Mutational analysis of a minibinder against an SGNH hydrolase-type esterase domain

The target was the SGNH hydrolase-type esterase domain-containing protein of Rotaria sordida.

Target sequence: MASKCRMFKVNISNIINVELIAKSECNCERMAELMASVEGKSKLNDTSVVLFSLGTNDIAQLGVDLTLKRCQWLIEYTRRNFSGIQTIGWMKLSPRWKPSRFFSGHEFANLHHEFNDRLYVLSKEINIDVIDAKLQTEDIRVQDGLHPTLSSGRQKFENVQQQWFAQQAMHVSKTTVQQLQQQQHNRRTIITTTII

Starting binder sequence, the first reference: MTEEELDRLDAEALARFVVGLARALGFPVRVLPPVSDRSPRYQIDPPREFGDGPLVIEFERRPDGEVVVRVRTPEEAEEAARRR

In silico complex, binder last:
């Protein structure tokens, strides 16, 4: 059975649209497939800002080295196929102790830490923002060792995304206001991508 | 997160993000009285540089579990509420 996927689009003003793409158990390749789909293209073709929140499932199967290459590949794919995107962000991975087929829970603490450090270095080369929700182990559900708690973890995760998107929306909107004064009726859309 | 939690959180998560982003942008957000059970409504008032006036956003969960988002002017939203 295919994992669940949800896609939403909501206008909060004439020039700001919010879109969410969520797919359970997603990795870089599955996200690219979603973005290439008819619905994904429809949501992304007029998008200016994207935030990715994925990588732990890639690490679980491939380790850190190959996952970083997959992240870079996904970003290049995104820029090649959606030329309107001006800003790309990537969420740091939060603490994890849920084991996978190839790695113990203890190993994941080291794997996520290494990934986050190397993602930061990579981000300067490929020009993406790295966003840190600053989740601690107490912000992760004890029983699953992977997902944020519905209280503090969720709040921290959502708040950092909302703040980052607000900053990017202000930047893009200043450009759009200048263009609207010249051309009237042009609109631009801001999109978010959240992967669970 | 269970599939049941994911289905339930789709509307709530989207509403939290939309309202949270609007507030982070400095847009006033007012919670409106609900019209039907589990159909929260919000009025967002973007400044003139961002839009043509306030919008009312309603998140409706249908019986089949689908989440529908409706965007209306305040006048349209008030008229729709009276028809119920």

Nothing was measured in the laboratory: all structures and effects described here were computed.

The first mutant carried p.Glu3Asp, at a residue in the binder's first helix that formed a salt bridge with target Lys4. The mutation seemed neutral for predicted binding, and the reference was kept. Aspartate preserved the bridge, suggesting that either acidic side chain could reach the lysine.

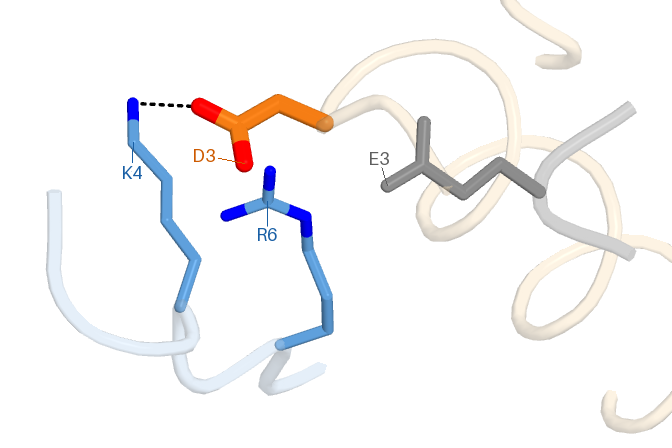
The p.Glu3Asp site near target Lys4 and Arg6, with the old binder overlaid on the new pose (old side chain gray, new orange, target residues blue). Throughout, dashed lines are the polar contacts of just the one model drawn; the text goes by what most predictions agree on, which may be fewer bonds.

The second mutant combined p.Asp10Tyr, p.Val18Ala and p.Arg70Lys. In the first helix, Asp10 lay against target Arg6 and Phe8, pairing with the arginine's charge, and Val18 against target Val10 and Ile12; Arg70, on the fourth strand, had no lasting contact. This variant was predicted to be better able to bind and became the reference. Tyr10 gave up the salt bridge but additionally reached target Ala22 and Thr194, while Ala18 only grazed its neighbors and Lys70 stayed clear. The broad aromatic ring may have helped, although no mutation was tested alone.

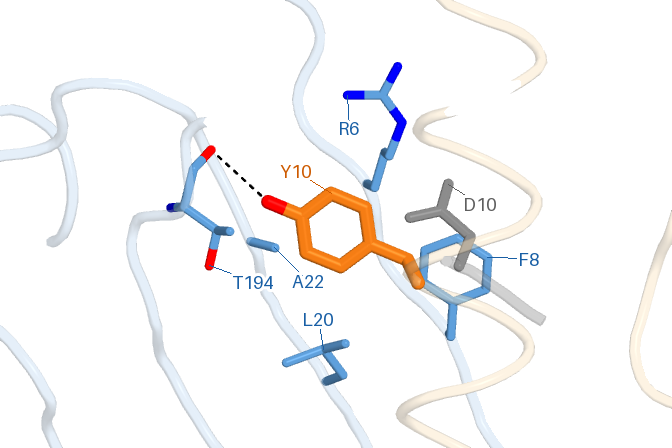
The p.Asp10Tyr site with target Arg6, Phe8, Leu20, Ala22 and Thr194.

Next, p.Glu49Gln altered a binder loop residue that just brushed target Ile15. The modeled complex suggested no change in binding, and the mutation was not retained. Glutamine made the same marginal contact, so the charge probably mattered little.

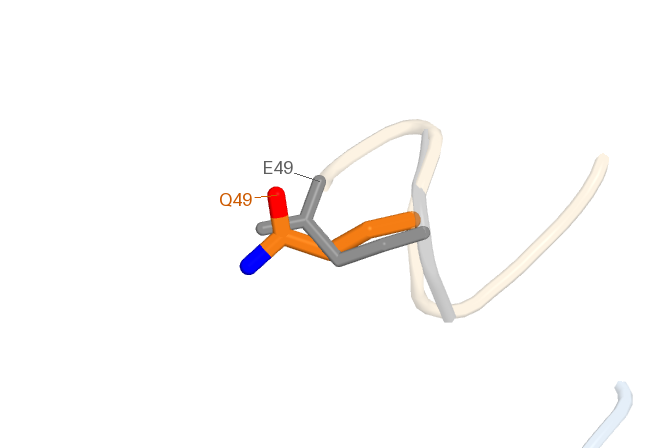
The p.Glu49Gln site, with no target residue near enough to be drawn.

The mutation p.Leu14His replaced a first-helix leucine resting on target Phe8, Lys9, Val10 and Val18. Predicted affinity increased, and this mutant became the reference. His14 contacted target Phe8, Val18, Glu19 and Leu20 and hydrogen-bonded to the backbone of that valine. Histidine can both pack and bond to the edge of a strand, which plausibly explained the gain.

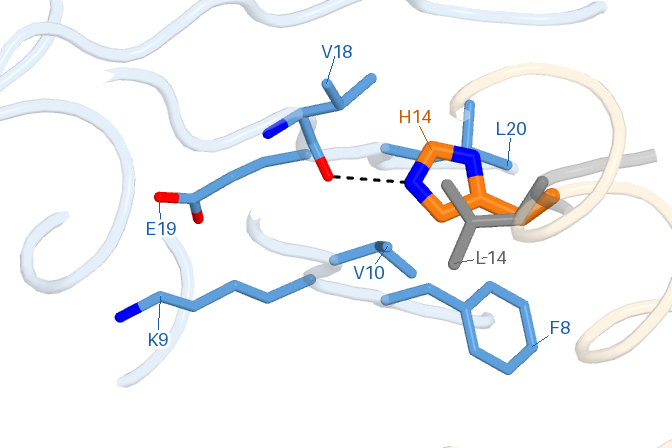
The p.Leu14His site with target Phe8, Lys9, Val10, Val18, Glu19 and Leu20.

The fifth mutant carried p.Gly20Thr, p.Pro46Ile and p.Ile57Leu. The binder's helical Gly20 had skimmed target Gln162, its loop residue Pro46 had met target Ser13, and Ile57, on its third strand, had rested on target Val10. Bearing these substitutions, the binder was predicted to bind far less strongly, and the reference stood. No reliable binding position emerged. Crowding at position 20 or a loop loosened by losing proline were possible causes.

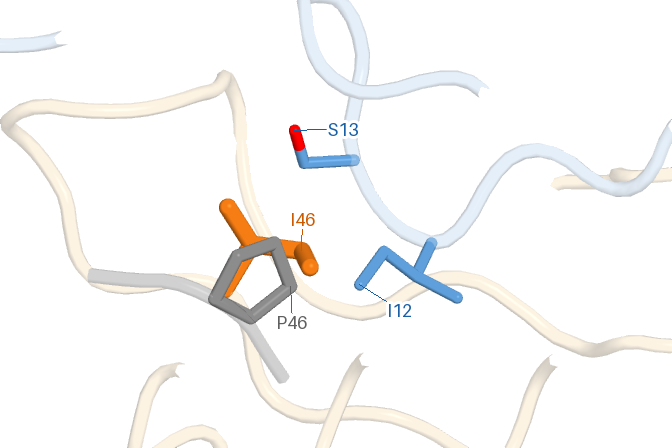
The p.Pro46Ile site near target Ile12 and Ser13, with the mutant overlaid on the reference pose.

The sixth mutant combined p.His14Leu, p.Asp52Ser and p.Val71Ser. Besides the backbone bond made by His14, these affected a hydrogen bond from the binder's loop residue Asp52 to target Asn14, and the contact of its fourth-strand Val71 with target Val10 and Asn11. With all three in place, computed binding was about the same, so the reference was kept. Both original hydrogen bonds vanished, but Leu14 still packed extensively and Ser71 bonded to the backbone of target Asn11, perhaps offsetting the losses.

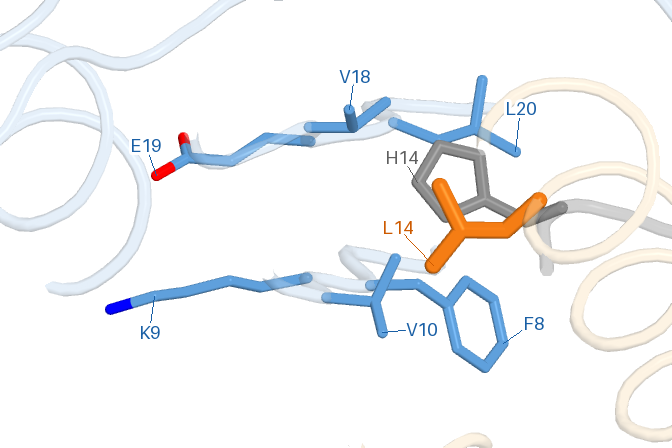
The p.His14Leu site with target Phe8, Lys9, Val10, Val18, Glu19 and Leu20.

The mutation p.Glu3Asp was then revisited in the current reference, where binder Glu3 formed a salt bridge with target Arg6. Again it seemed neutral in the prediction and was set aside. This time the shorter aspartate scarcely reached the arginine, implying that this bridge was dispensable.

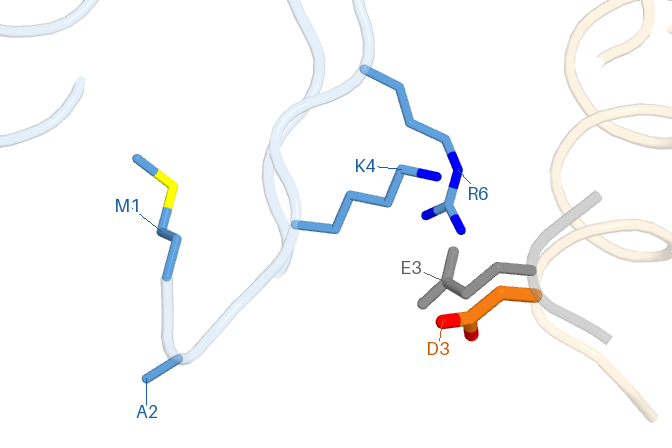
The p.Glu3Asp site with target Met1, Ala2, Lys4 and Arg6.

The eighth mutant carried p.Phe17Lys, p.Ala22Ser and p.Phe27Asn. Phe17, in the binder's first helix, had nestled among target Val18, Glu158, Gln161, Gln162 and Phe165, while helical Ala22 and loop residue Phe27 both touched target Ile12. The variant was predicted to be much less able to bind and was discarded. It could not be placed dependably on the target. All three replacements put polar groups against nonpolar surface, a likely cost that could not be apportioned among them.

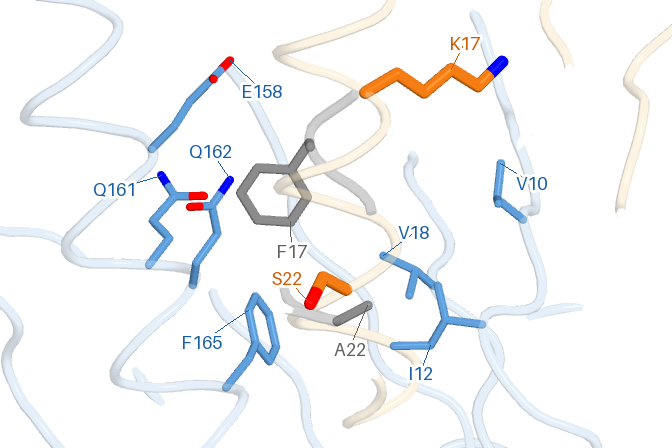
The p.Phe17Lys and p.Ala22Ser sites near target Ile12, Val18, Gln162 and Phe165, with the mutant overlaid on the reference pose.

The mutation p.Val71Thr returned to the binder valine beside target Val10 and Asn11. Modeling suggested unchanged binding, and the reference remained. Threonine, similar in shape but more polar, kept only the Asn11 contact, so touching Val10 from here appeared unnecessary.

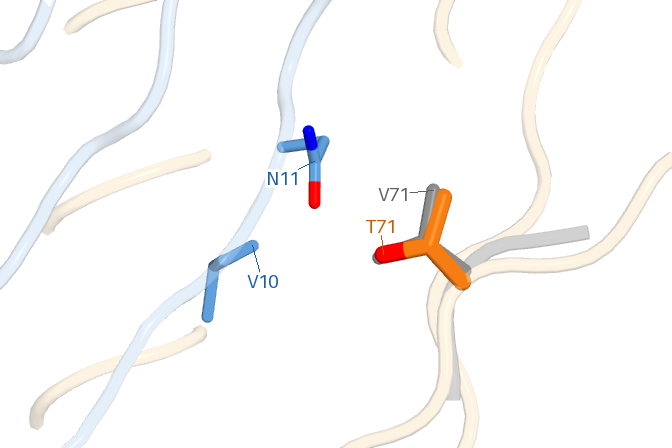
The p.Val71Thr site with target Val10 and Asn11.

The tenth mutant combined p.Leu25Asn, p.Glu49Asp and p.Phe50Tyr. Binder Leu25, in the first helix, had covered target Ala166 and Met170, and Glu49 had grazed target Ile15 and Val177. Loop residue Phe50 had lain against target Ile16, Met170 and Ser173, with a backbone hydrogen bond to Ser13. Predicted affinity decreased sharply, and the mutant was dropped. Asn25 hardly touched the target, Tyr50 contacted target Ser13 through Ile16 but no longer Met170, and Asp49 made a backbone bond to target Gln181. Losing nonpolar cover over Met170 from both sides was a plausible cause.

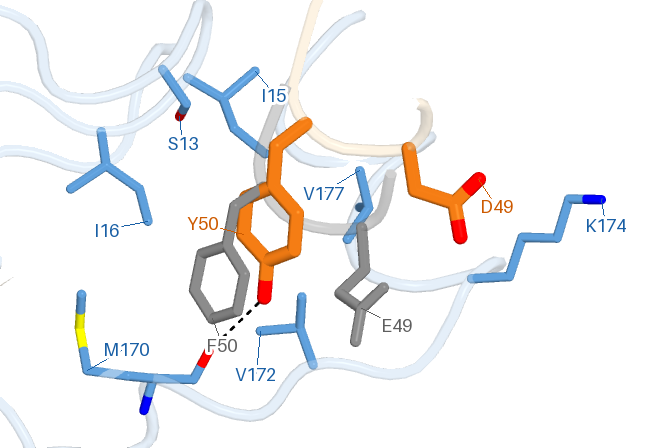
The p.Phe50Tyr and p.Glu49Asp sites with target Ser13, Ile15, Ile16, Met170 and Val177.

Next came p.His14Asp, p.Ala24Phe and p.Phe50His. Binder His14 and Phe50 had the contacts already described, and helical Ala24 sat against target Gln162. The resulting binder was computed to bind far less strongly and was not kept. No trustworthy complex was obtained. A charge beside target Phe8 and Glu19, extra bulk at position 24 or a more polar ring at position 50 could each have contributed.

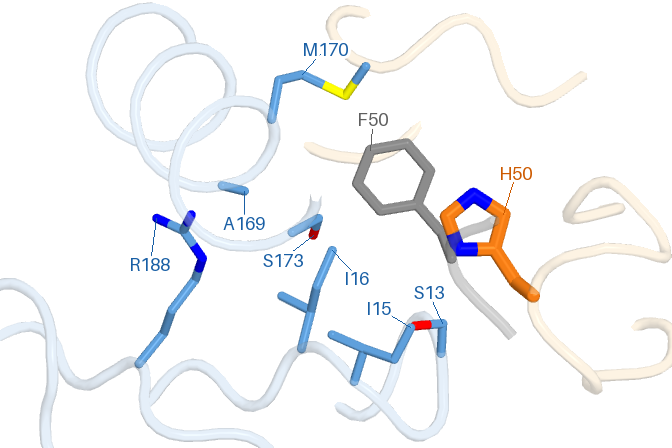
The p.Phe50His site with target Ser13, Ile15, Ile16, Met170 and Ser173.

The twelfth mutant carried only p.Phe27Ile, in the binder loop touching target Ile12. With isoleucine in place, predicted binding was much weaker, and the reference stood. Ile27 made only glancing contact with Ile12, and binder Leu21 lost its contacts with target Val18 and Gln162. Hydrophobicity alone was apparently insufficient; the position seemed to need the reach of an aromatic ring.

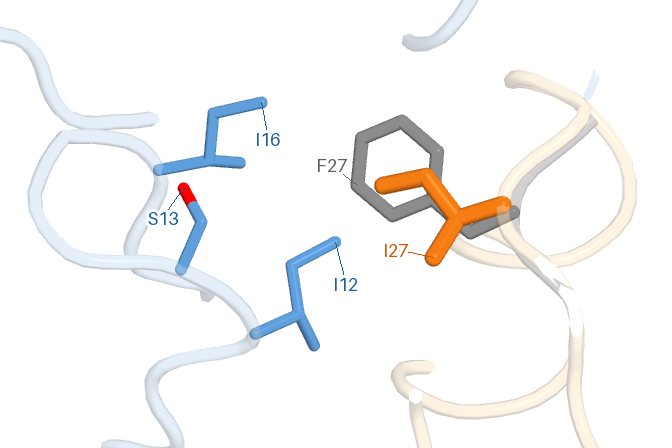
The p.Phe27Ile site with target Ile12, Ser13 and Ile16.

Then p.Arg16Leu, p.Leu21Trp and p.Phe50Tyr were combined. Alongside the Phe50 site, these altered two first-helix residues: Arg16, which brushed target Gln162, and Leu21, which was surrounded by target Ile12, Val18, Gln162, Phe165 and Ala166. The set seemed to hurt predicted binding severely and was discarded. The model gave no dependable arrangement. Tryptophan may have overfilled the space around position 21, though Tyr50 had also appeared in an earlier weakened mutant.

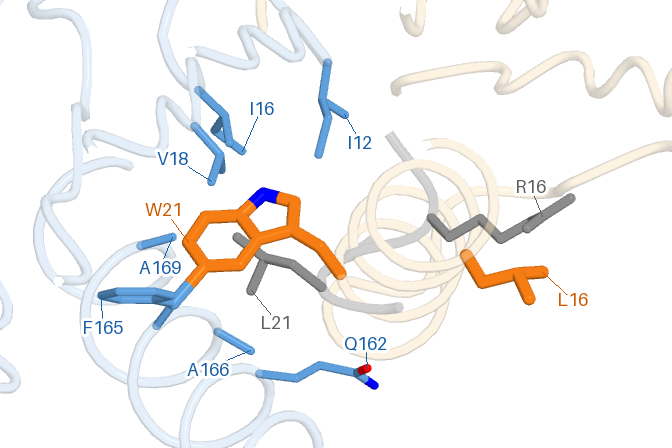
The p.Leu21Trp and p.Arg16Leu sites with target Ile12, Val18, Gln162, Phe165 and Ala166.

The fourteenth mutant carried p.Leu25Met, p.Phe27Thr and p.Gly51Leu. Binder Leu25 had rested on target Ala166 and Met170, Phe27 on target Ile12, and loop residue Gly51 lightly on target Asn14. This variant was expected to be far less able to bind, leaving the reference unchanged. Its position on the target was unresolved. Removing the ring at position 27 might have sufficed, given the isoleucine result.

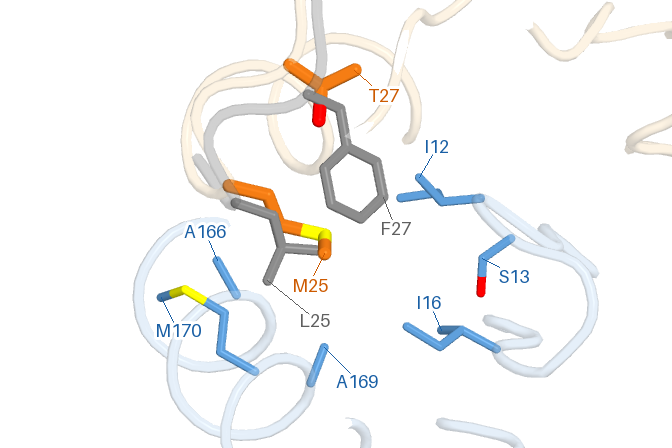
The p.Leu25Met and p.Phe27Thr sites with target Ile12, Ile16, Ala166 and Met170.

The mutation p.Ala22Gly removed the binder methyl group that met target Ile12. The calculation suggested greatly loosened binding, and alanine was retained. No convincing complex formed in the model. One small contact hardly explained so large an effect; glycine's flexibility may also have destabilized the helix.

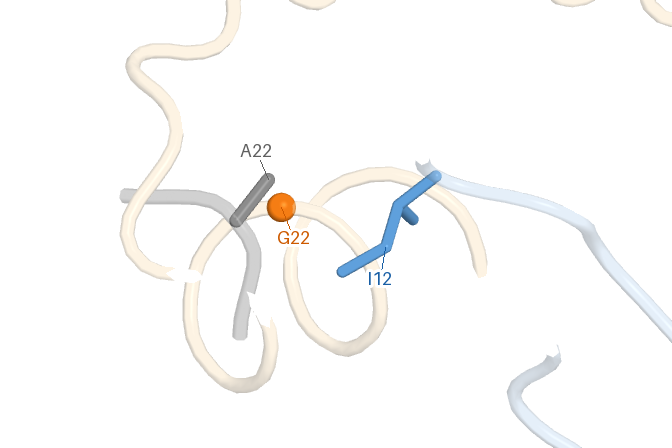
The p.Ala22Gly site near target Ile12, with the mutant overlaid on the reference pose.

The sixteenth mutant combined p.Tyr10Thr, p.Gly20Gln and p.Pro46Ser. Binder Tyr10 had lain on target Arg6 and Phe8, Gly20 near target Gln162, and Pro46 on target Ser13. Predicted affinity fell steeply, and the mutant was dropped. Each replacement kept the same partners, so those contacts did not explain the result. Notably, the fifth mutant had also lost both Gly20 and Pro46.

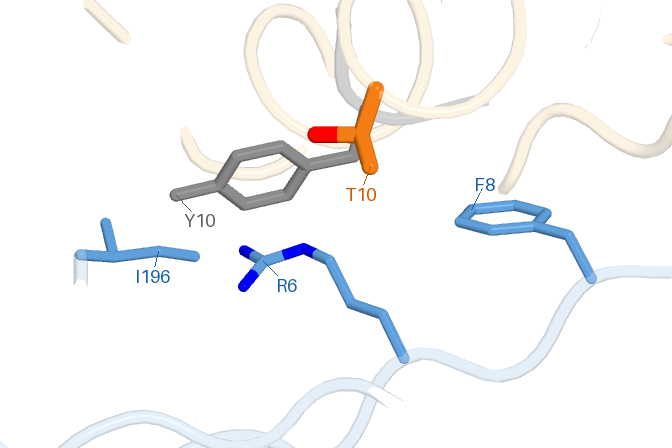
The p.Tyr10Thr site with target Arg6, Phe8 and Ile196.

The seventeenth mutant carried p.Leu9Tyr, p.Phe27Trp and p.Val71Ser. Binder Leu9, in the first helix, had no lasting target contact, Phe27 touched target Ile12, and Val71 touched target Val10 and Asn11. Bearing these substitutions, the binder was predicted to bind more strongly and became the reference. Tyr9 reached target Ile196, Trp27 spread across target Ile12, Ser13 and Ile16, and Ser71 hydrogen-bonded to the backbone of target Asn11. A larger ring fitted the earlier pattern at position 27, but any of the three could have contributed.

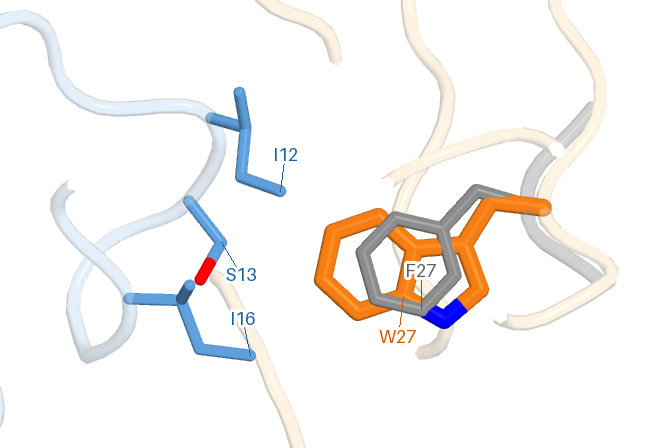
The p.Phe27Trp site with target Ile12, Ser13 and Ile16.

This mutant was the best overall, with a confidently modeled interface and far better predicted binding than the starting design. It carried p.Leu9Tyr, p.Asp10Tyr, p.Leu14His, p.Val18Ala, p.Phe27Trp, p.Arg70Lys and p.Val71Ser.

Final binder sequence: MTEEELDRYYAEAHARFAVGLARALGWPVRVLPPVSDRSPRYQIDPPREFGDGPLVIEFERRPDGEVVVKSRTPEEAEEAARRR

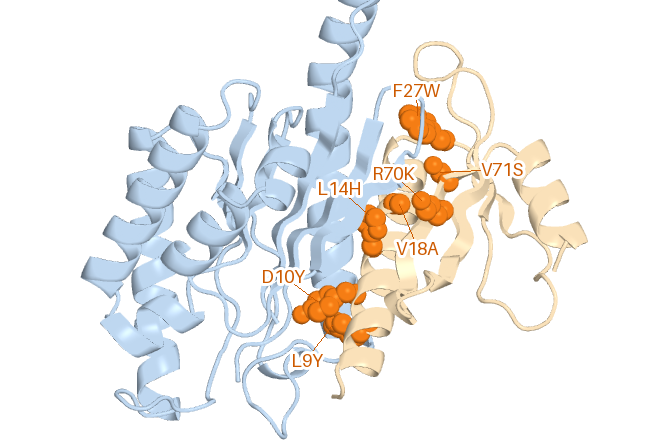
The whole final complex, with the target pale blue, the binder pale orange and side chains differing from the start as orange spheres.

The predictions favored a nonpolar core covering target Ile12, Ile16, Phe165, Ala166 and Met170. The binder supplied it with a large aromatic residue at position 27 and alanine at 22, both supported by single mutations, and with Phe17, Leu21, Leu25 and Phe50, which were changed only in combinations. Along the target's strands, the predictions favored histidine at binder position 14 for packing and backbone hydrogen bonding. Tyrosines at binder positions 9 and 10 and serine at 71 accompanied predicted gains, while positions 3 and 49 tolerated conservative changes. The changes to avoid were loss of the ring at 27 and glycine at 22 and, less certainly, polar residues in the core, extra bulk at 21 or 24, and replacement of Gly20 together with Pro46.